The target is a DUF551 domain-containing protein from Enterobacteriaceae.

Target sequence: MSTITREWLQQTIAEYEANRDELPFGLDTNSAIELQAFKLALASLEAEPIYQWRPIYEGEDSWNDCTKAQYGEFAQAPDCELRILYTATPAPVSVPDYPETLPCPVMLEPVLRFGKGVPTKTMLGALQRRSEYYAELEAMTPEQRAEHDAGMKEFAAMLQGADGNSPVIPDGWVLVPVEPTEHMIVEGFESWPDEFFSDTEVWEAFQEMSGCQQSAHLAKLCWAAMIAAAPQQEA

Starting binder: RSLNMIYFPLEEYLGSQAELIEMFIDERLEEYGEEADDEDLEEILINVLEELVEQLKEEGKNSPAAKVAKAARALKAFLKKR

Predicted structure:
Amino acid sequence: MSTITREWLQQTIAEYEANRDELPFGLDTNSAIELQAFKLALASLEAEPIYQWRPIYEGEDSWNDCTKAQYGEFAQAPDCELRILYTATPAPVSVPDYPETLPCPVMLEPVLRFGKGVPTKTMLGALQRRSEYYAELEAMTPEQRAEHDAGMKEFAAMLQGADGNSPVIPDGWVLVPVEPTEHMIVEGFESWPDEFFSDTEVWEAFQEMSGCQQSAHLAKLCWAAMIAAAPQQEA
Amino acid sequence: RSLNMIYFPLEEYLGSQAELIEMFIDERLEEYGEEADDEDLEEILINVLEELVEQLKEEGKNSPAAKVAKAARALKAFLKKR
Repeated sequence: MSTITREWLQQTIAEYEANRDELPFGLDTNSAIELQAFKLALASLEAEPIYQWRPIYEGEDSWNDCTKAQYGEFAQAPDCELRILYTATPAPVSVPDYPETLPCPVMLEPVLRFGKGVPTKTMLGALQRRSEYYAELEAMTPEQRAEHDAGMKEFAAMLQGADGNSPVIPDGWVLVPVEPTEHMIVEGFESWPDEFFSDTEVWEAFQEMSGCQQSAHLAKLCWAAMIAAAPQQEA
Repeated sequence: RSLNMIYFPLEEYLGSQAELIEMFIDERLEEYGEEADDEDLEEILINVLEELVEQLKEEGKNSPAAKVAKAARALKAFLKKR
């Protein structure tokens, strides 16, 4: 053999299930999802004929499934067994019950994360879309692949705002002129506590600060006032 | 062809919001039944992004909302060029 086989999947599933059964709380979430994916793959393979051979010599058979070749040896006991083992449709495999919502976070590399409580079928749908994407890439000619890669690069650049997109200001940020306007400067200056023009409580609180605290306070007030006076908020 | 070819850049850009996008897509596909062509899927994706913007704004998460809104505009511009 040389491809992923029914036997490999069967052995892998049995190993996951044995580990599940030995653990007090079963498999972790990622391993449980992997187990379900392997079971789906096995069901898909079971719809295919498994390398069934006829011996050159009519006495040869293959068994069960073999790995292939040996199936032909059926011929020795021949009768119905030969038509056998090939199924035209998948064996009926009951998909094991799985939780309807994720019991804990699941991450699909590289960056897709699903939190606890998300419907499990949503994660399975995302996995299916990834499978379709990779199959589509494999089916492309070199020319189609070049066009696809160029389109992906163009879209990624548009997402980063290289150009052609409206500007986006991150949360917690504002745009201000590189140089403060005169209005910004004046409003910054006028933001400071003043013995005669500020409320007594404000002035007294300022007086009680240490010199370092006073300087930091003045800087904060100036900053806030300059931002509030900046021109973009008049547009 | 398949909108799946834009999903990786979109998921990479949106990071933690990609989970919600997948949930909203799943809901919309159920409403569509068995047949959504590529243009239907494109429209669904745009609508999902716009709905996520509104949900994030309602939760007070304005920076994530702005990021998703930019993604929606970029997607519309990209699809218009195709």

Every structure and every effect on binding described here was predicted by computation, not measured.

The first step, E19D+A74F, reduced predicted binding. On the binder's second helix, E19 had rested against the target's F114 and V118 and hydrogen-bonded to its G115 backbone. Aspartate, one carbon shorter, reached only F114. On the fourth helix, F74 met the same target residues as alanine had, M158 and L159. The lost reach was a plausible cause, though the added bulk may also have mattered.

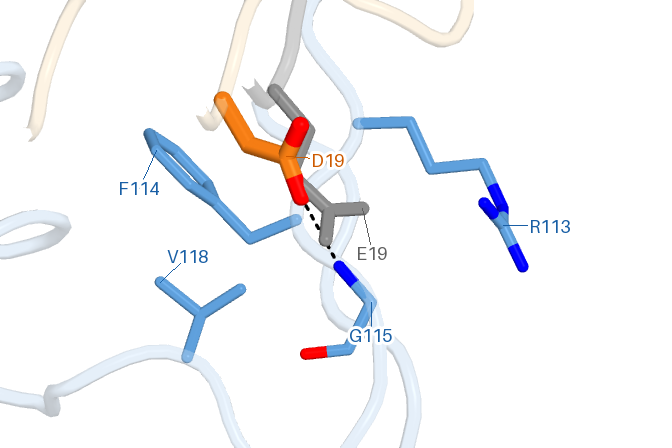
E19D near the target's F114, G115 and V118, with the old side chain gray, the new one orange and target residues blue. In every panel, a dashed line is a polar contact in that particular model; the text goes by what most predictions agree on, which may be fewer bonds.

E11N+L75A was strongly disfavored by the calculation, which could no longer place the binder reliably. E11, on the first helix, had touched the target's L112 and formed a salt bridge with its R130, while L75 had leaned on the target's F155. The step removed both a charge and a hydrophobic support, and either could have been responsible.

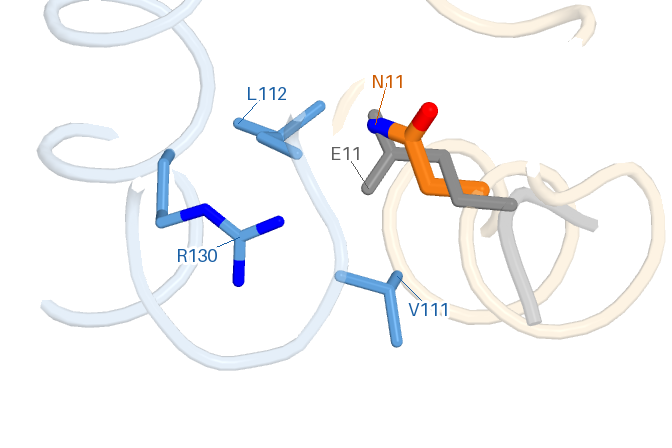
E11N beside the target's V111, L112 and R130.

M23I+F24M was superior by the score and became the current lead. Like the methionine before it, I23 sat against the target's V118 and T122, where a stiffer, branched side chain may have fitted better. Position 24 had no lasting target contact before or after. Elsewhere, the binder's N4 gained a hydrogen bond to the backbone of target Y133 and a contact with H148.

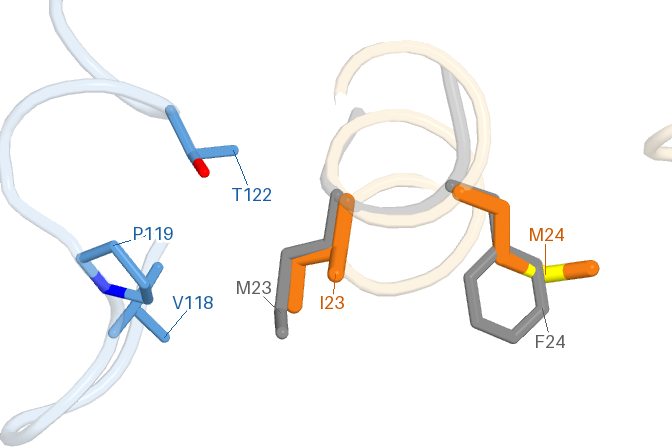
M23I+F24M with the target's V118, P119 and T122.

With D26Q+K81Y, predicted binding fell sharply and no dependable complex emerged. D26 had lain against the target's T122, and K81 had paired with its E154. Two charges gave way to larger, neutral side chains, but their separate effects could not be read.

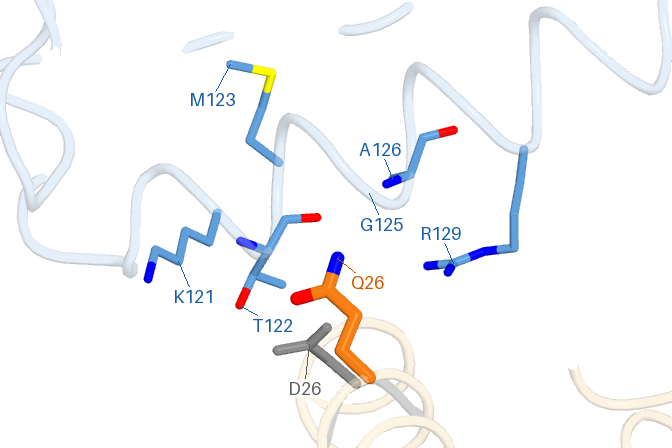
D26Q near the target's K121 and T122, with the variant overlaid on the earlier design's pose.

E11W+K81H left predicted binding about unchanged, so the current lead stayed. Tryptophan kept position 11 against the target's V111 and L112 but gave up the salt bridge to R130, and H81 lost the one to target E154. Neither bridge therefore seemed essential, although the large ring's nonpolar surface may have offset their loss.

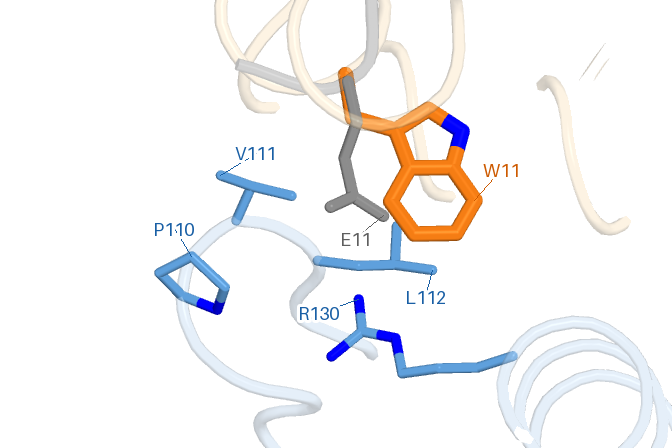
E11W among the target's V111, L112 and R130.

Y13F+R73M+A74K+F78L was expected to be a much weaker binder, and its position on the target was uncertain. Y13 and A74 had both touched the target's L159, F78 had spread across its G151, E154, F155 and M158, and R73 had no regular partner. Putting a charge at 74 and shrinking the ring at 78 probably suited this largely hydrophobic surface poorly.

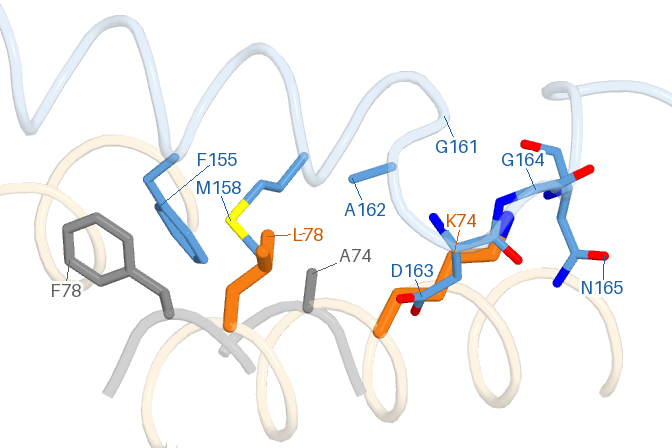
F78L and A74K near the target's F155 and M158, with the variant overlaid on the earlier design's pose.

M5L+P9W+E19W+A74W was far inferior by the score, again without a trustworthy binding mode. All four positions had been in the interface: M5 at the target's H148 and G151, P9 at M152, F155 and A156, E19 around F114, and A74 at M158 and L159. Three tryptophans may have been more than these occupied sites could hold.

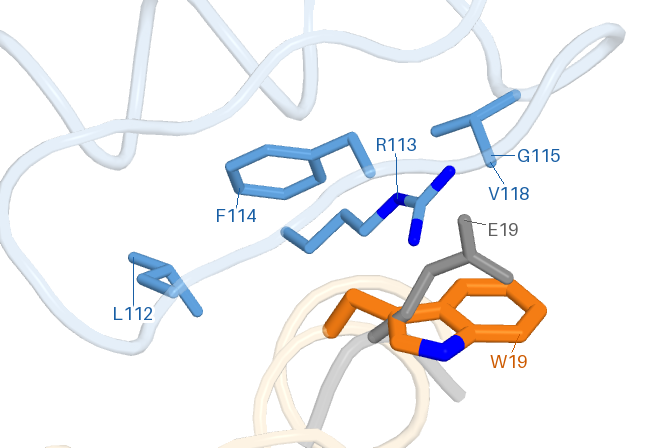
E19W alongside the target's F114, G115 and V118.

The calculation disfavored Y7T+E11M. The small threonine lost Y7's contact with the target's Y133, while M11 only grazed target V111, leaving L112 and R130 behind. Unlike tryptophan, methionine gave up nonpolar contact along with the salt bridge, which may explain part of the difference. The binder's L3 and N4 also lost their contacts with target Y133.

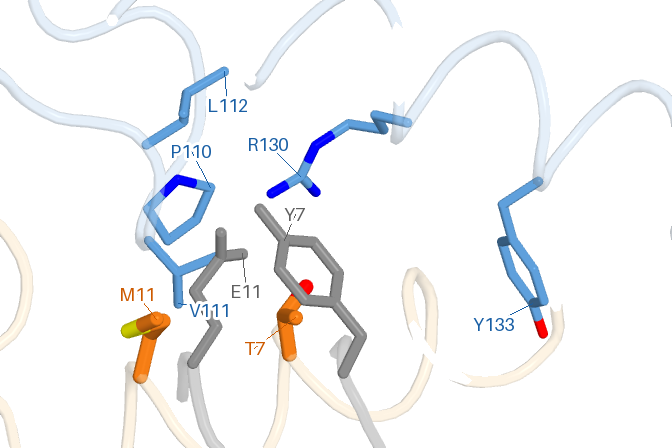
E11M and Y7T with the target's V111, L112, R130 and Y133.

Predicted binding was reduced by R1I+F8L+R73H+F78W. F8 had fitted among the target's R130, Y133 and Y134, but leucine retained only Y133, suggesting that the broad ring was useful. W78 stayed on target F155 and M158 and hydrogen-bonded to the G151 backbone, but no longer met E154. I1 merely brushed the target's E147, and H73 stayed clear.

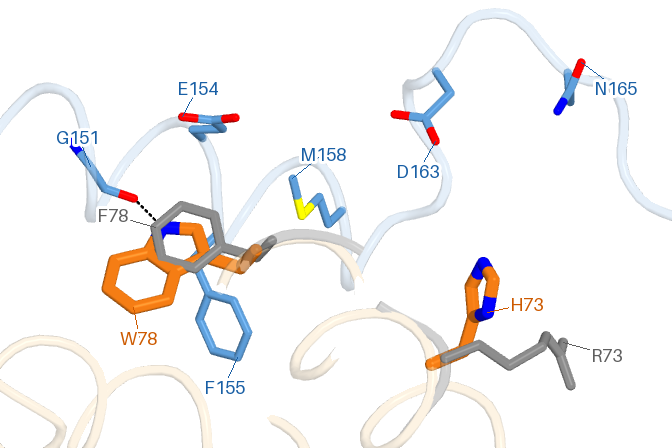
F78W and R73H near the target's G151, E154, F155 and M158.

I23V+A71I was expected to be a weaker binder than the current lead. Valine, a carbon smaller than isoleucine, hardly reached the target's V118 and T122. I71 made fuller contact with target L159 than alanine had, but the binder shifted as a whole. An underfilled site at 23 or a wedge at 71 could have caused this.

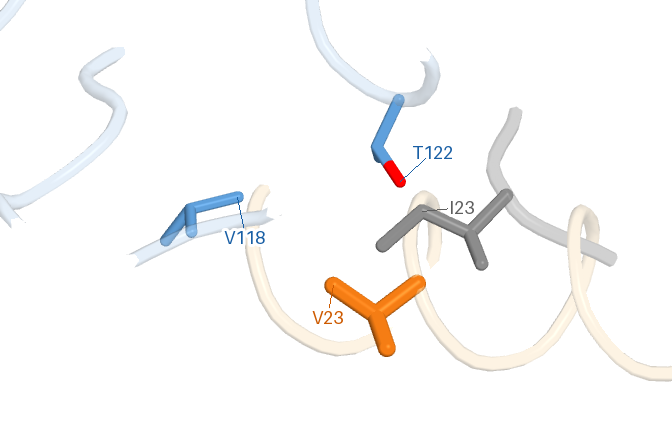
I23V facing the target's V118 and T122.

E19D+K81R was inferior by the score. R81 preserved the salt bridge to the target's E154, whereas D19 again lost target V118 and the hydrogen bond to G115. Seeing the same loss beside a different, conservative change strengthened the inference that position 19 needed glutamate's length.

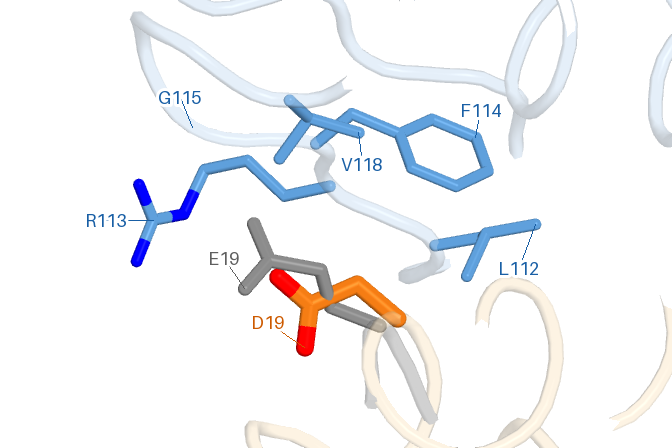
E19D with the target's F114, G115 and V118.

R1S+N62I+K70Q+A77E improved predicted binding and took over as the current lead. Where N62 had made no stable contact, isoleucine settled against the target's P170 and W173, ring-shaped side chains well suited to a nonpolar partner. Position 70 moved its hydrogen bond from the backbone of target Q160 to that of M158. E77 lay along M158, which alanine had only skimmed, and S1 lightly touched target E136. The new hydrophobic patch was an appealing explanation, but no change was tested alone.

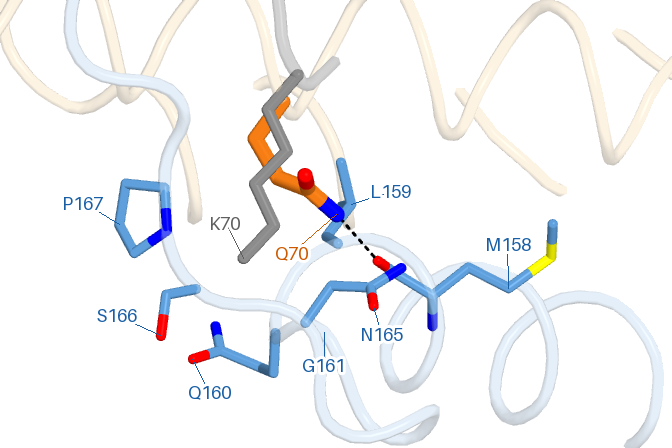
K70Q beside the target's M158, L159 and Q160.

The calculation favored P9L+Y13H+L41I+L45I, which became the current lead. L9 kept proline's contacts with the target's M152 and F155, though not A156. Leucine generally suits a helix better than proline, so it may have steadied the first helix. H13 did what tyrosine had done, touching target L159 and Q160 and hydrogen-bonding to the L159 backbone. Neither I41 nor I45, on the third helix, engaged the target. Nearby, the binder's M5 moved from target H148 and G151 to Y133 and M152.

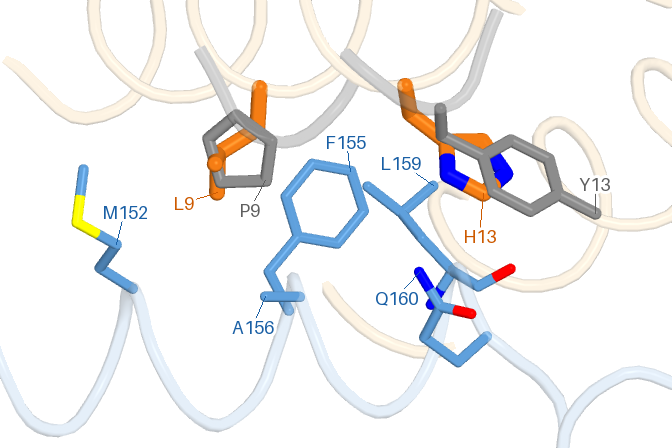
P9L and Y13H along the target's M152, F155, A156, L159 and Q160.

N4Y+F8I+Q70M+E77W greatly reduced predicted binding and moved the binder on the target. Y4 traded a hydrogen bond to target E136 for one to E109, and I8 left the target's R130, Y133 and M152 for L112. M70, lacking glutamine's amide, lost the bond to the target's M158 backbone, while W77 remained on M158. The binder's E11 and H13 lost their polar links too. As with F8L, removing the ring at 8 may have loosened the first helix's seating.

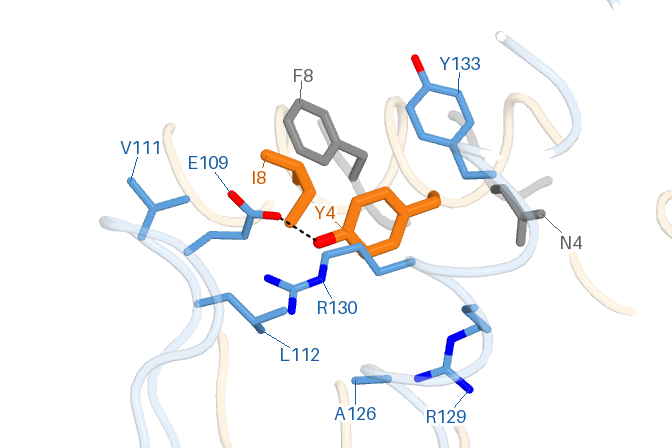
N4Y and F8I near the target's E109, L112, R130 and Y133.

E22K+I62S+L75F+E77T was strongly disfavored by the calculation and yielded no credible arrangement on the target. E22 had touched the target's F114 and paired with its R129, so lysine probably brought like charges together. Serine removed the nonpolar partner of target P170 and W173, F75 added bulk where leucine had met target F155, and T77 shortened the side chain at target M158. The blame could not be divided among them.

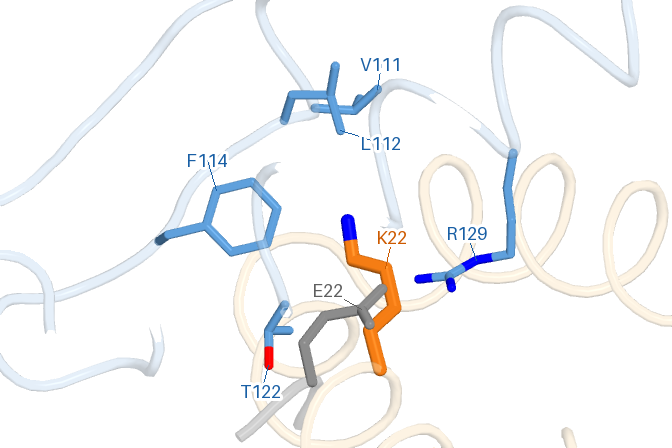
E22K near the target's F114 and R129.

The best design overall combined M23I+F24M, R1S+N62I+K70Q+A77E and P9L+Y13H+L41I+L45I. It was far superior to the starting binder by the score, with a confidently modelled interface.

Final binder: SSLNMIYFLLEEHLGSQAELIEIMIDERLEEYGEEADDEDIEEIIINVLEELVEQLKEEGKISPAAKVAQAARALKEFLKKR

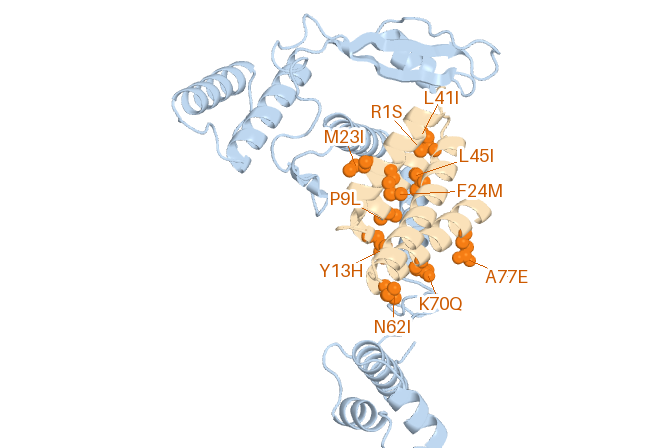
The whole final complex, with the target pale blue, the binder pale orange and side chains that differ from the start as orange spheres.

Since changes always came in groups, the lessons for single positions are inferences. The predictions favored a nonpolar face against the target's M152, F155, M158 and L159, built from the binder's M5, I6, L9, L75 and F78, with a small alanine at 74. They also favored an aromatic ring at 8 against target R130 and Y133, isoleucine at 23 against target V118, and isoleucine at 62 against target P170 and W173.

Among polar residues, the predictions favored glutamate at 19, long enough to reach the target's G115 backbone, and the hydrogen bonds from H13 and Q70 to the backbone of target L159 and M158. The best design kept acids at 11, 22 and 30 opposite the target's R130, R129 and K121, and D26 bonded to target T122, although the salt bridges from 11 and 81 appeared replaceable. The disfavored designs suggested what to avoid: shortening 19 or 23, removing the ring at 8, putting bulk or charge at 74, resizing L75, and facing the target's R129 with a positive charge.